Side chains at the interface of a FecI minibinder

One lysine on the target meets the starting binder in three ways: it lies against a phenylalanine, hydrogen-bonds to a serine and pairs with a glutamate. It belongs to the probable RNA polymerase sigma factor FecI from Bacteroidota, and the binder is a two-helix protein of 64 residues. All structures and effects on binding described here come from prediction, with no laboratory measurement behind them.

Target sequence: MEHIRPIKSSDQKSFNSVYEMYHGQIYGFVLKRTQSDYIAQEVTQLTFIKLWNQREKLNEELSILIQLFGMARQVMIDLLRKEAIRFKHEGQTAATPFTDSLIRSIESKDLLQMMERDIQNMPRMRRKVFELSRKDELSHKEIAALFSISTKTVEQHITKALLQLKQHLYSIML

Starting binder: MTKEERKEKIEEEIDKIQKAMVSLFRRLMEVAKQGNSPSAKRERLEIIMEIFALSLELEVVLSQ

Here is the predicted structure of the unmutated complex.
């Protein structure tokens, strides 16, 4: 937080401090997901370029780490979309090693069956809250009203549901 | 900015991230039903990467 305002004012020292503080976390996150040093370096570099170019839009009320991971997420998605367009255009497997590795790590049938099992094994209220949010796209307030519980309680149910699904998804990807 | 205004903005950010993650899990299950074409596999992977990034963002916001 102490670096955001100076960075918005184009202070290079504050920008360099944020880079030194966090580039390793961005790199490590991408490396674990792509298993590609080249892609991890590319995303990290592009993320900090994006930070500098969009520094005036930084939200002073959110931590810089949150905003950095948001930017890294967008950079990664943009790279994947560019690769997907190249694939689709020719019907060729002109994918980079990064794209091939990512595509091979996903098995649709096993993934769907595991996620459906995880949802059915949730505690009853957690499952009902999550399914209303996922299938019927109800807001936290709407779900809270339906079950006569607080919006905070709805938030807690969704947090626990998301953690359960993420942990299983993460173990499949290892 | 008051303490309550800051708390409200943090709660709005939590809600935004949770809605995005729930929507991504919904899409992931829908795309998983579409089979294993290269484009479907790429879309599933894109969704999974978004889920993990949002999960980290959520953890940081929840710690605020």
């Amino acid at each position: 937080m102490e670096h955001i305002r100076p960075i918005k004012s184009s202070d290079q020292k504050s920008f360099n401090s944020v880079y030194e503080m966090y580039h390793g976390q961005i790199y490590g996150f991408v490396l674990k997901r792509t298993q590609s040093d080249y892609i991890a370096q590319e995303v990290t570099q592009l993320t900090f370029i994006k930070l500098w170019n969009q520094r005036e839009k930084l939200n002073e009320e959110l931590s810089i780490l949150i905003q950095l991971f948001g930017m890294a997420r967008q950079v990664m998605i943009d790279l994947l979309r560019k690769e997907a367009i190249r694939f689709k255009h020719e019907g060729q497997t002109a994918a980079t090693p990064f794209t091939d590795s990512l595509i091979r790590s996903i098995e649709s049938k096993d993934l769907l069956q595991m996620m459906e099992r995880d949802i059915q094994n949730m505690p009853r209220m957690r499952r009902k809250v999550f399914e209303l949010s996922r299938k019927d796209e109800l807001s936290h307030k709407e779900i809270a009203a339906l079950f006569s519980i607080s919006t905070k309680t709805v938030e807690q149910h969704i947090t626990k549901a998301l953690l359960q699904l993420k942990q299983h998804l993460y173990s499949i990807m290892l | 900015m008051t303490k309550e205004e800051r708390k409200e903005k943090i709660e709005e950010e939590i809600d935004k991230i949770q809605k995005a993650m729930v929507s991504l899990f919904r899409r992931l299950m829908e795309v998983a039903k579409q089979g294993n074409s290269p484009s479907a596999k790429r879309e599933r992977l894109e969704i999974i990467m978004e889920i993990f990034a949002l999960s980290l963002e959520l953890e940081v916001v929840l710690s605020q």

Each mutant is made from, and compared with, the incumbent, the best design so far.

What happens when the binder takes Gln18→Thr, Val22→His, Phe52→Lys and Ala53→Val together? The mutant underperforms badly in silico. In the incumbent, Gln18 hydrogen-bonds to target His140 and Thr159, Val22 meets target Phe130, Phe52 lies against target Tyr170, and Ala53 touches target Arg73. The mutant cannot be placed reliably, and no single substitution can be blamed.

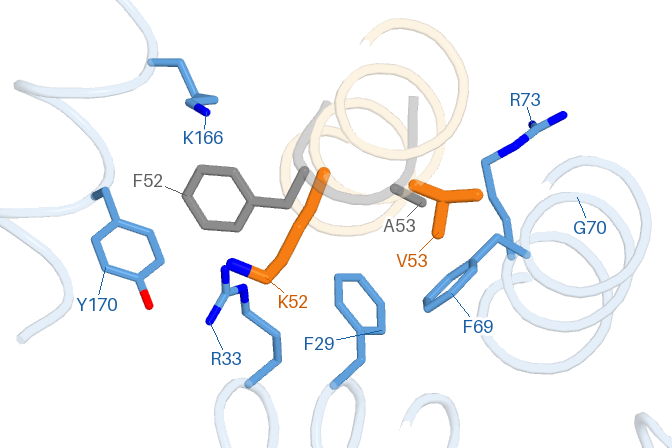
Phe52→Lys and Ala53→Val are overlaid on the incumbent's pose, with old side chains gray, new ones orange, and target residues, including Arg33, Arg73 and Tyr170, blue. Only one of the repeated predictions is pictured each time, with dashes for its possible hydrogen bonds; the text goes by what most predictions agree on, which may be fewer bonds.

How does Val22→Phe fare alone? It falls far below the incumbent in silico. The valine sits against target Phe130 and Ser133, whereas phenylalanine yields no dependable arrangement. The ring probably needs more room than this spot offers.

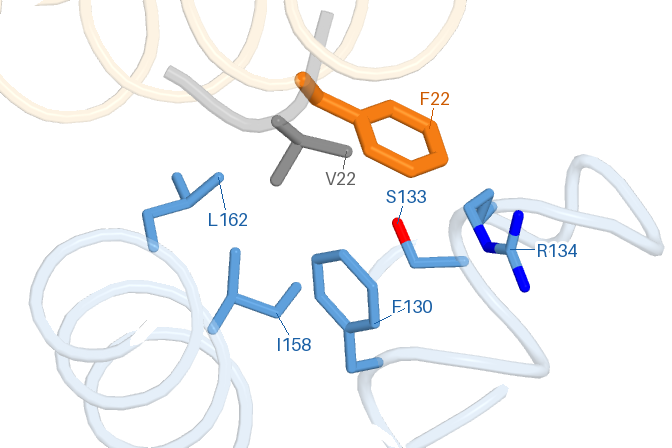
Val22→Phe is shown among target Phe130, Ser133, Ile158 and Leu162.

What about Glu50→Gln with Phe52→Val? This pair underperforms in silico. The binder shifts, and position 50 leaves target Ile77 to graze Ala84. Val52 keeps target Tyr170 and reaches Leu80, but gives up Arg33 and Met173. Valine may fill this space too sparsely, although its effect is not isolated.

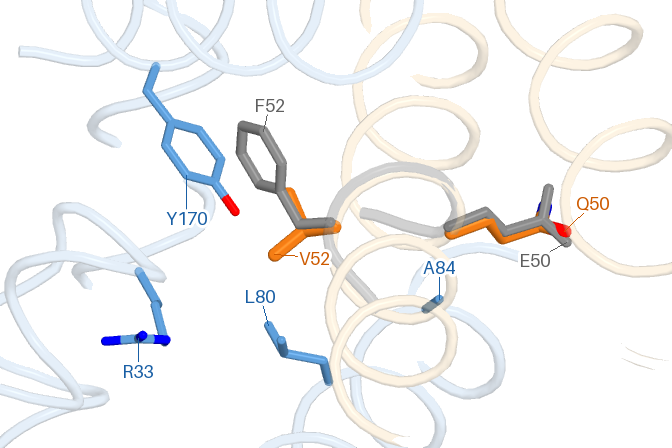
Phe52→Val and Glu50→Gln appear near target Leu80, Ala84 and Tyr170, with the old binder overlaid on the new pose.

And Glu50→Phe with Phe52→Trp? The mutant roughly ties the incumbent in silico. In a shifted pose, Phe50 meets target Ala84 and Ile85, and Trp52 spreads across a patch including target Leu80, Phe98 and Tyr170. Salt bridges to target Glu61 and Arg81 disappear, perhaps offsetting the added packing. Neither substitution is kept.

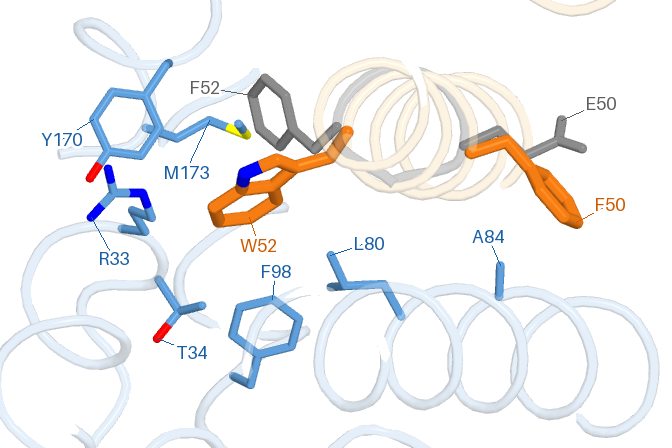
Phe52→Trp and Glu50→Phe appear near target Ala84, Phe98 and Tyr170, with the old binder overlaid on the new pose.

What follows from Glu13→His, Phe52→Tyr, Ser55→Arg and Glu57→Asp? In silico, the combination underperforms by a wide margin. The incumbent's Ser55 hydrogen-bonds to target Lys166, the lysine introduced above, so an arginine there could bring like charges together. That is conjecture, since the substitutions come as a group and give no trustworthy pose.

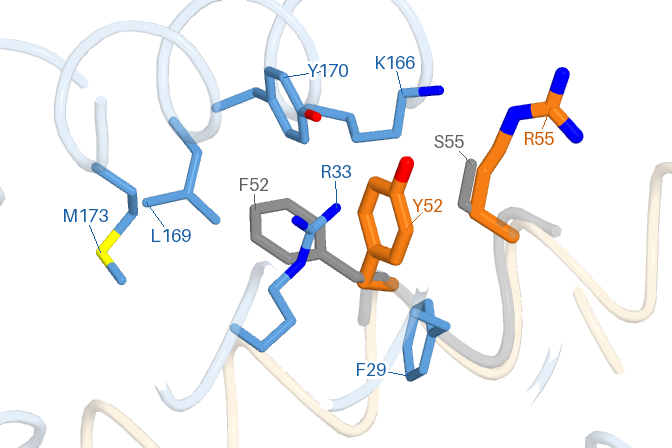
Phe52→Tyr and Ser55→Arg are overlaid on the incumbent's pose near target Arg33, Lys166 and Tyr170.

Where do Gln18→Trp and Asn36→Gln leave the design? Far behind the incumbent in silico. The binder's Asn36 sits in a loop without lasting target contact, while Gln18 hydrogen-bonds to target His140, Thr159 and the backbone of Glu155. Bulky tryptophan cannot reproduce that network, making it the likelier cause, though the mutant's placement is uncertain.

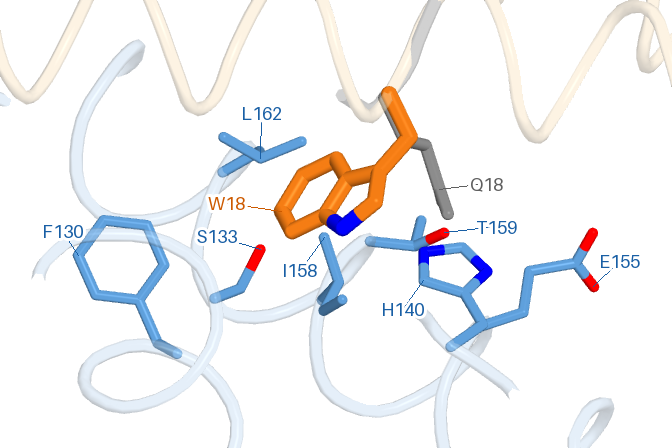
Gln18→Trp is overlaid on the incumbent's pose among target His140, Glu155 and Thr159.

How about Phe25→Arg, Ala32→Gly, Ile48→Ala and Phe52→Tyr? This mutant greatly underperforms in silico, and no reliable pose emerges. The incumbent's Phe25 rests on target Met115, Leu162, Leu165 and Leu169, and its Ile48 on target Ile106 and Leu169. Adding charge and removing bulk plausibly spoils this hydrophobic packing, but the individual effects are unresolved.

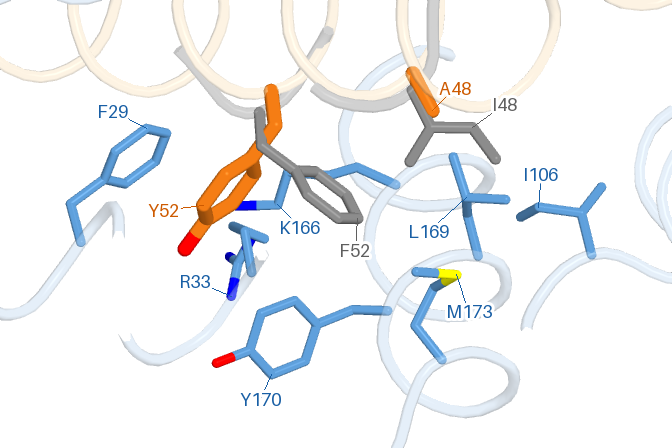
Phe52→Tyr and Ile48→Ala are overlaid on the incumbent's pose near target Ile106, Leu169 and Tyr170.

What does Arg26→Tyr do in the binder's first helix? It outperforms the incumbent in silico and is carried forward. The arginine lies against target Arg134, another positive side chain. Tyrosine keeps that contact and adds target Phe130. A neutral aromatic ring probably suits both neighbours, offering a broad surface without charge repulsion.

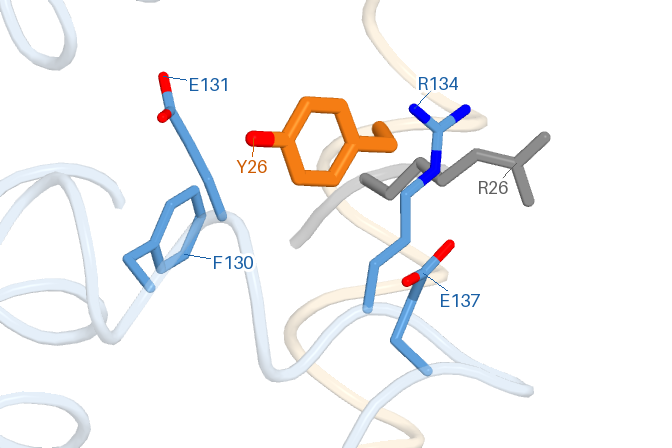
Arg26→Tyr is shown beside target Phe130 and Arg134.

What comes of Ser23→Thr nearby? Performance is essentially unchanged in silico, and serine stays. Both residues touch target Lys135 and hydrogen-bond to its backbone, so the extra methyl group appears to add little.

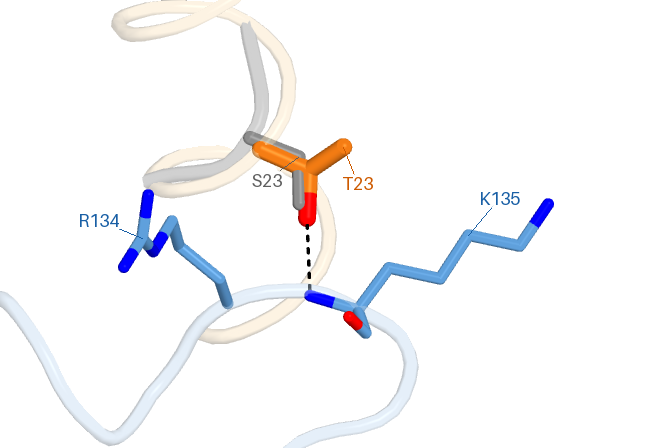
Ser23→Thr is shown beside target Arg134 and Lys135.

How do Arg44→Lys and Phe52→Leu fare in the second helix? Together they outperform in silico, and both enter the incumbent. Lys44 retains the arginine's hydrogen bond to the backbone of target Ile106. Leu52 keeps target Phe98 and trades Arg33, Thr34, Met76 and Met173 for Ile77 and Tyr170. Leucine may fit this surface more comfortably, but this pair alone cannot assign the credit.

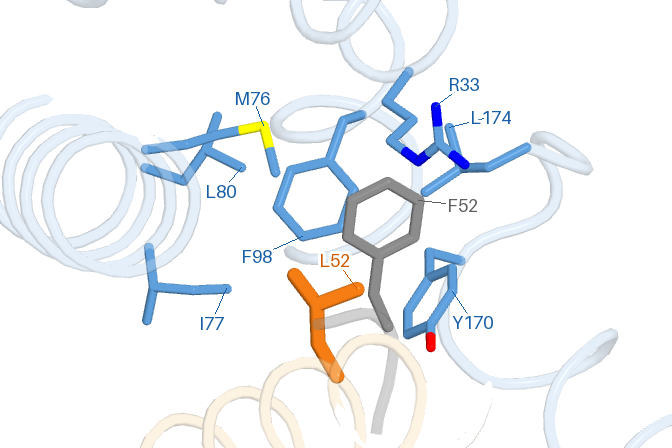
Phe52→Leu is shown among target Ile77, Phe98 and Tyr170.

What if Asp15→Arg accompanies Gln18→Arg? The mutant underperforms severely in silico. Arg15 gains a salt bridge to target Glu155 but loses the hydrogen bond to the backbone of His140. Arg18 still bonds to target Thr159, but no longer to His140 or the Glu155 backbone. The new charge pair seems a poor replacement for the shorter residues' network.

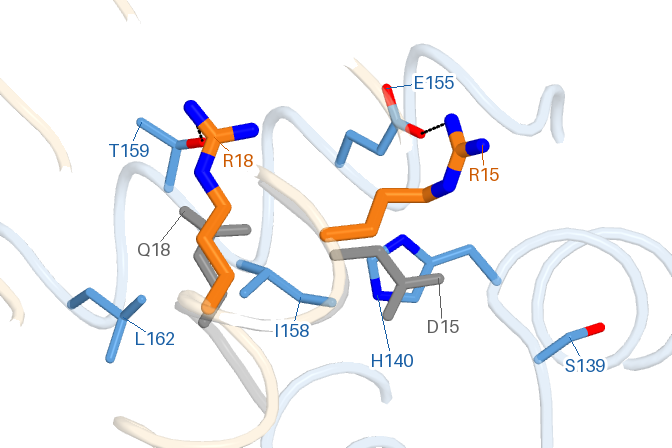
Gln18→Arg and Asp15→Arg are shown near target His140, Glu155 and Thr159.

What is the effect of Phe25→Gln, Tyr26→Trp, Ala53→Arg and Val60→Phe? A steep drop in silico. The binder moves, and position 25 leaves target Leu162, Leu165, Lys166 and Leu169 for Met115, while binder Arg53 approaches the like charge of target Arg81. Either change could outweigh the broader packing of binder Trp26 and Phe60.

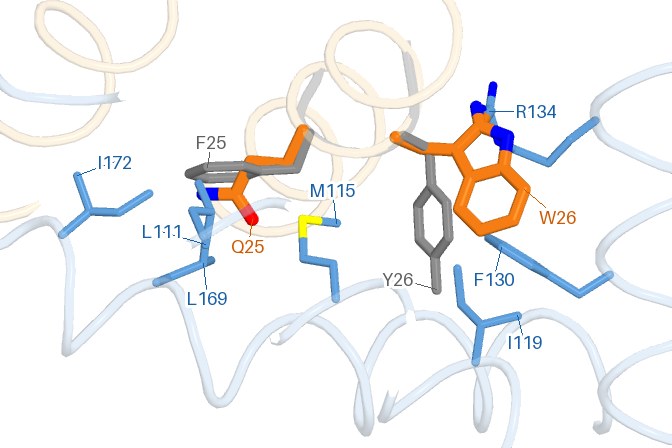
Phe25→Gln and Tyr26→Trp appear near target Met115, Phe130 and Arg134, with the old binder overlaid on the new pose.

Where does Lys33→Met with Lys44→Arg land? It underperforms the incumbent in silico. Position 33 touches target Leu112 either way. Arg44 still meets target Ile106 but lacks the backbone hydrogen bond, and binder Asn36 loses its bond to the backbone of target Glu107. These losses may matter, although Arg44 does make its bond in an earlier incumbent.

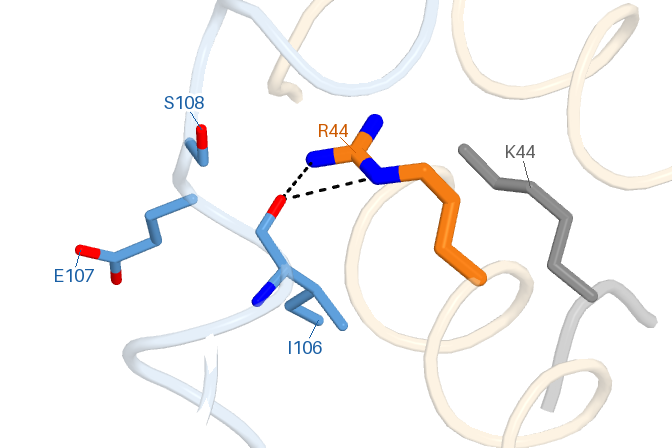
Lys44→Arg is shown beside target Ile106, Glu107 and Ser108.

And Leu52→Phe by itself? Restoring the ring underperforms in silico. Phenylalanine reaches target Arg33, Thr34 and Met76 but leaves Ile77, while binder Ile51 and Leu56 lose their contacts with target Lys166 and Ile77, respectively. This isolates a predicted preference for leucine, perhaps because it lets its neighbours settle against the target.

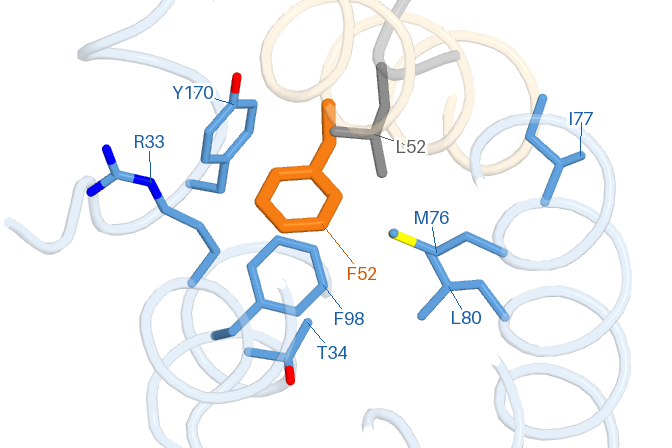
Leu52→Phe is shown among target Arg33, Met76, Ile77 and Tyr170.

What does Ile51→Phe do next door? In silico it underperforms heavily. Position 51 keeps target Lys166 and exchanges Leu169 for Leu162, while binder Phe25 loses its hold on all of these. The new ring apparently crowds Phe25 off its patch.

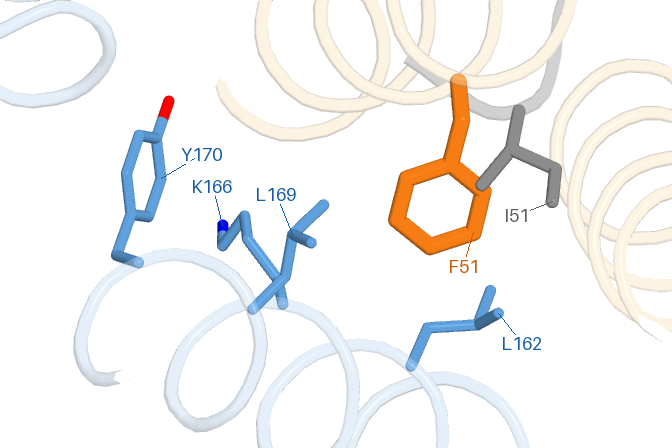
Ile51→Phe is shown near target Leu162, Lys166 and Leu169.

How does the design respond to Tyr26→Asn? It drops far below the incumbent in silico. Asparagine hydrogen-bonds to target Arg134 but loses Phe130. The binder also shifts, separating its Asp15 from target His140 and its Glu8 from target Lys141. Covering Phe130 seems more valuable than these added hydrogen bonds.

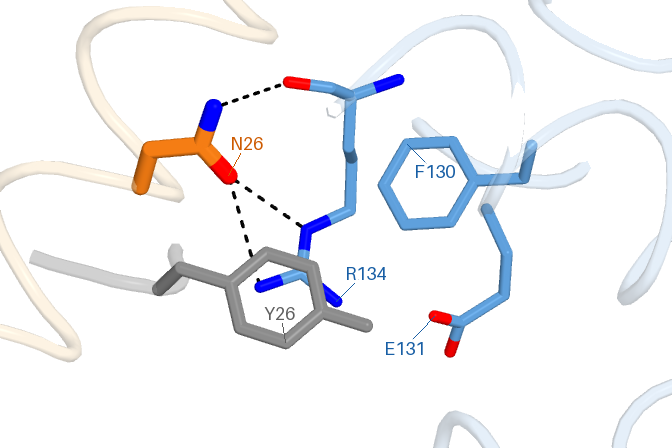
Tyr26→Asn is shown beside target Phe130, Glu131 and Arg134.

What about Ala32→Arg, Lys44→Met, Glu46→Ser and Val60→Glu? This mutant outperforms the incumbent in silico, and all four are kept. Arg32 stays on target Leu112. Met44 gives up the backbone hydrogen bond but lies against target Ile106 and Leu111. Ser46 replaces a salt bridge to target Arg81 with a hydrogen bond to the backbone of Ala84, and Glu60 rests more fully on target Arg73. Closer packing along the second helix may explain the gain, though no substitution is tested alone.

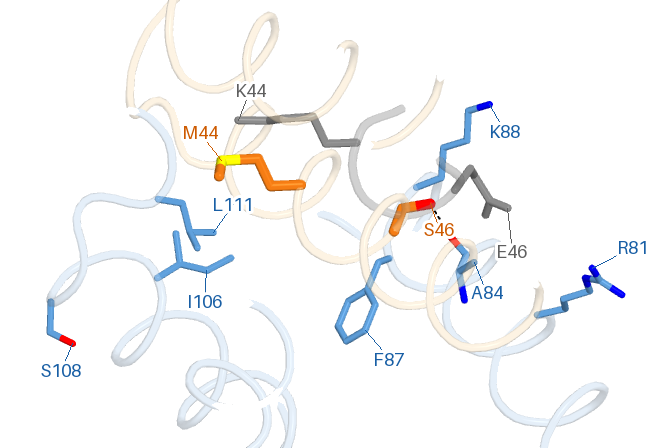
Lys44→Met and Glu46→Ser are shown near target Arg81, Ala84, Ile106 and Leu111.

That mutant is the best design overall and far outperforms the start in silico, with a confidently predicted interface. It carries Arg26→Tyr, Ala32→Arg, Arg44→Met, Glu46→Ser, Phe52→Leu and Val60→Glu.

Final binder: MTKEERKEKIEEEIDKIQKAMVSLFYRLMEVRKQGNSPSAKREMLSIIMEILALSLELEEVLSQ

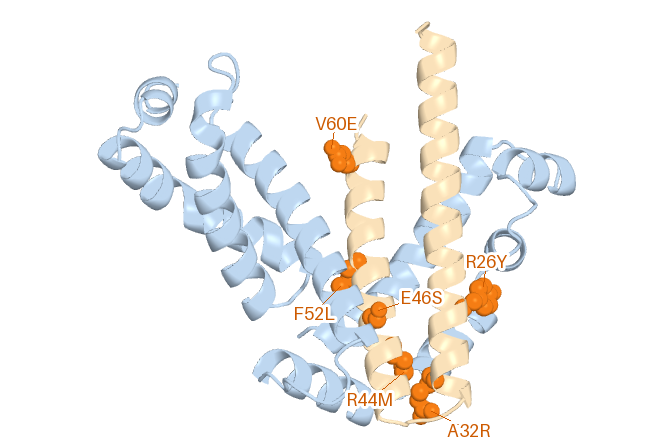
The final complex shows the target in pale blue and the binder in pale orange, with side chains that differ from the start as orange spheres.

So what does this target want from a binder? On the first helix, the predictions favor Asp15 and Gln18 for hydrogen bonding around target His140, a compact Val22, hydrophobic Phe25 on the target's leucine patch, and aromatic Tyr26 across target Phe130 and Arg134. On the second, they favor medium-sized hydrophobic residues, Ile51 and Leu52, with Met44 and Ser46 supported only as part of a group. In the modelled complex, binder Leu45, Met49 and Leu56 extend the packing, Ser55 bonds to target Lys166, and glutamates pair with target Arg33, Arg73 and Arg81.

The predictions disfavor phenylalanine at binder positions 22 and 51 and asparagine at 26. Less directly, from combined substitutions, they argue against replacing Gln18, making position 25 polar, or placing arginine near target Arg81 or Lys166. An added contact appears worth little when it dislodges those around it.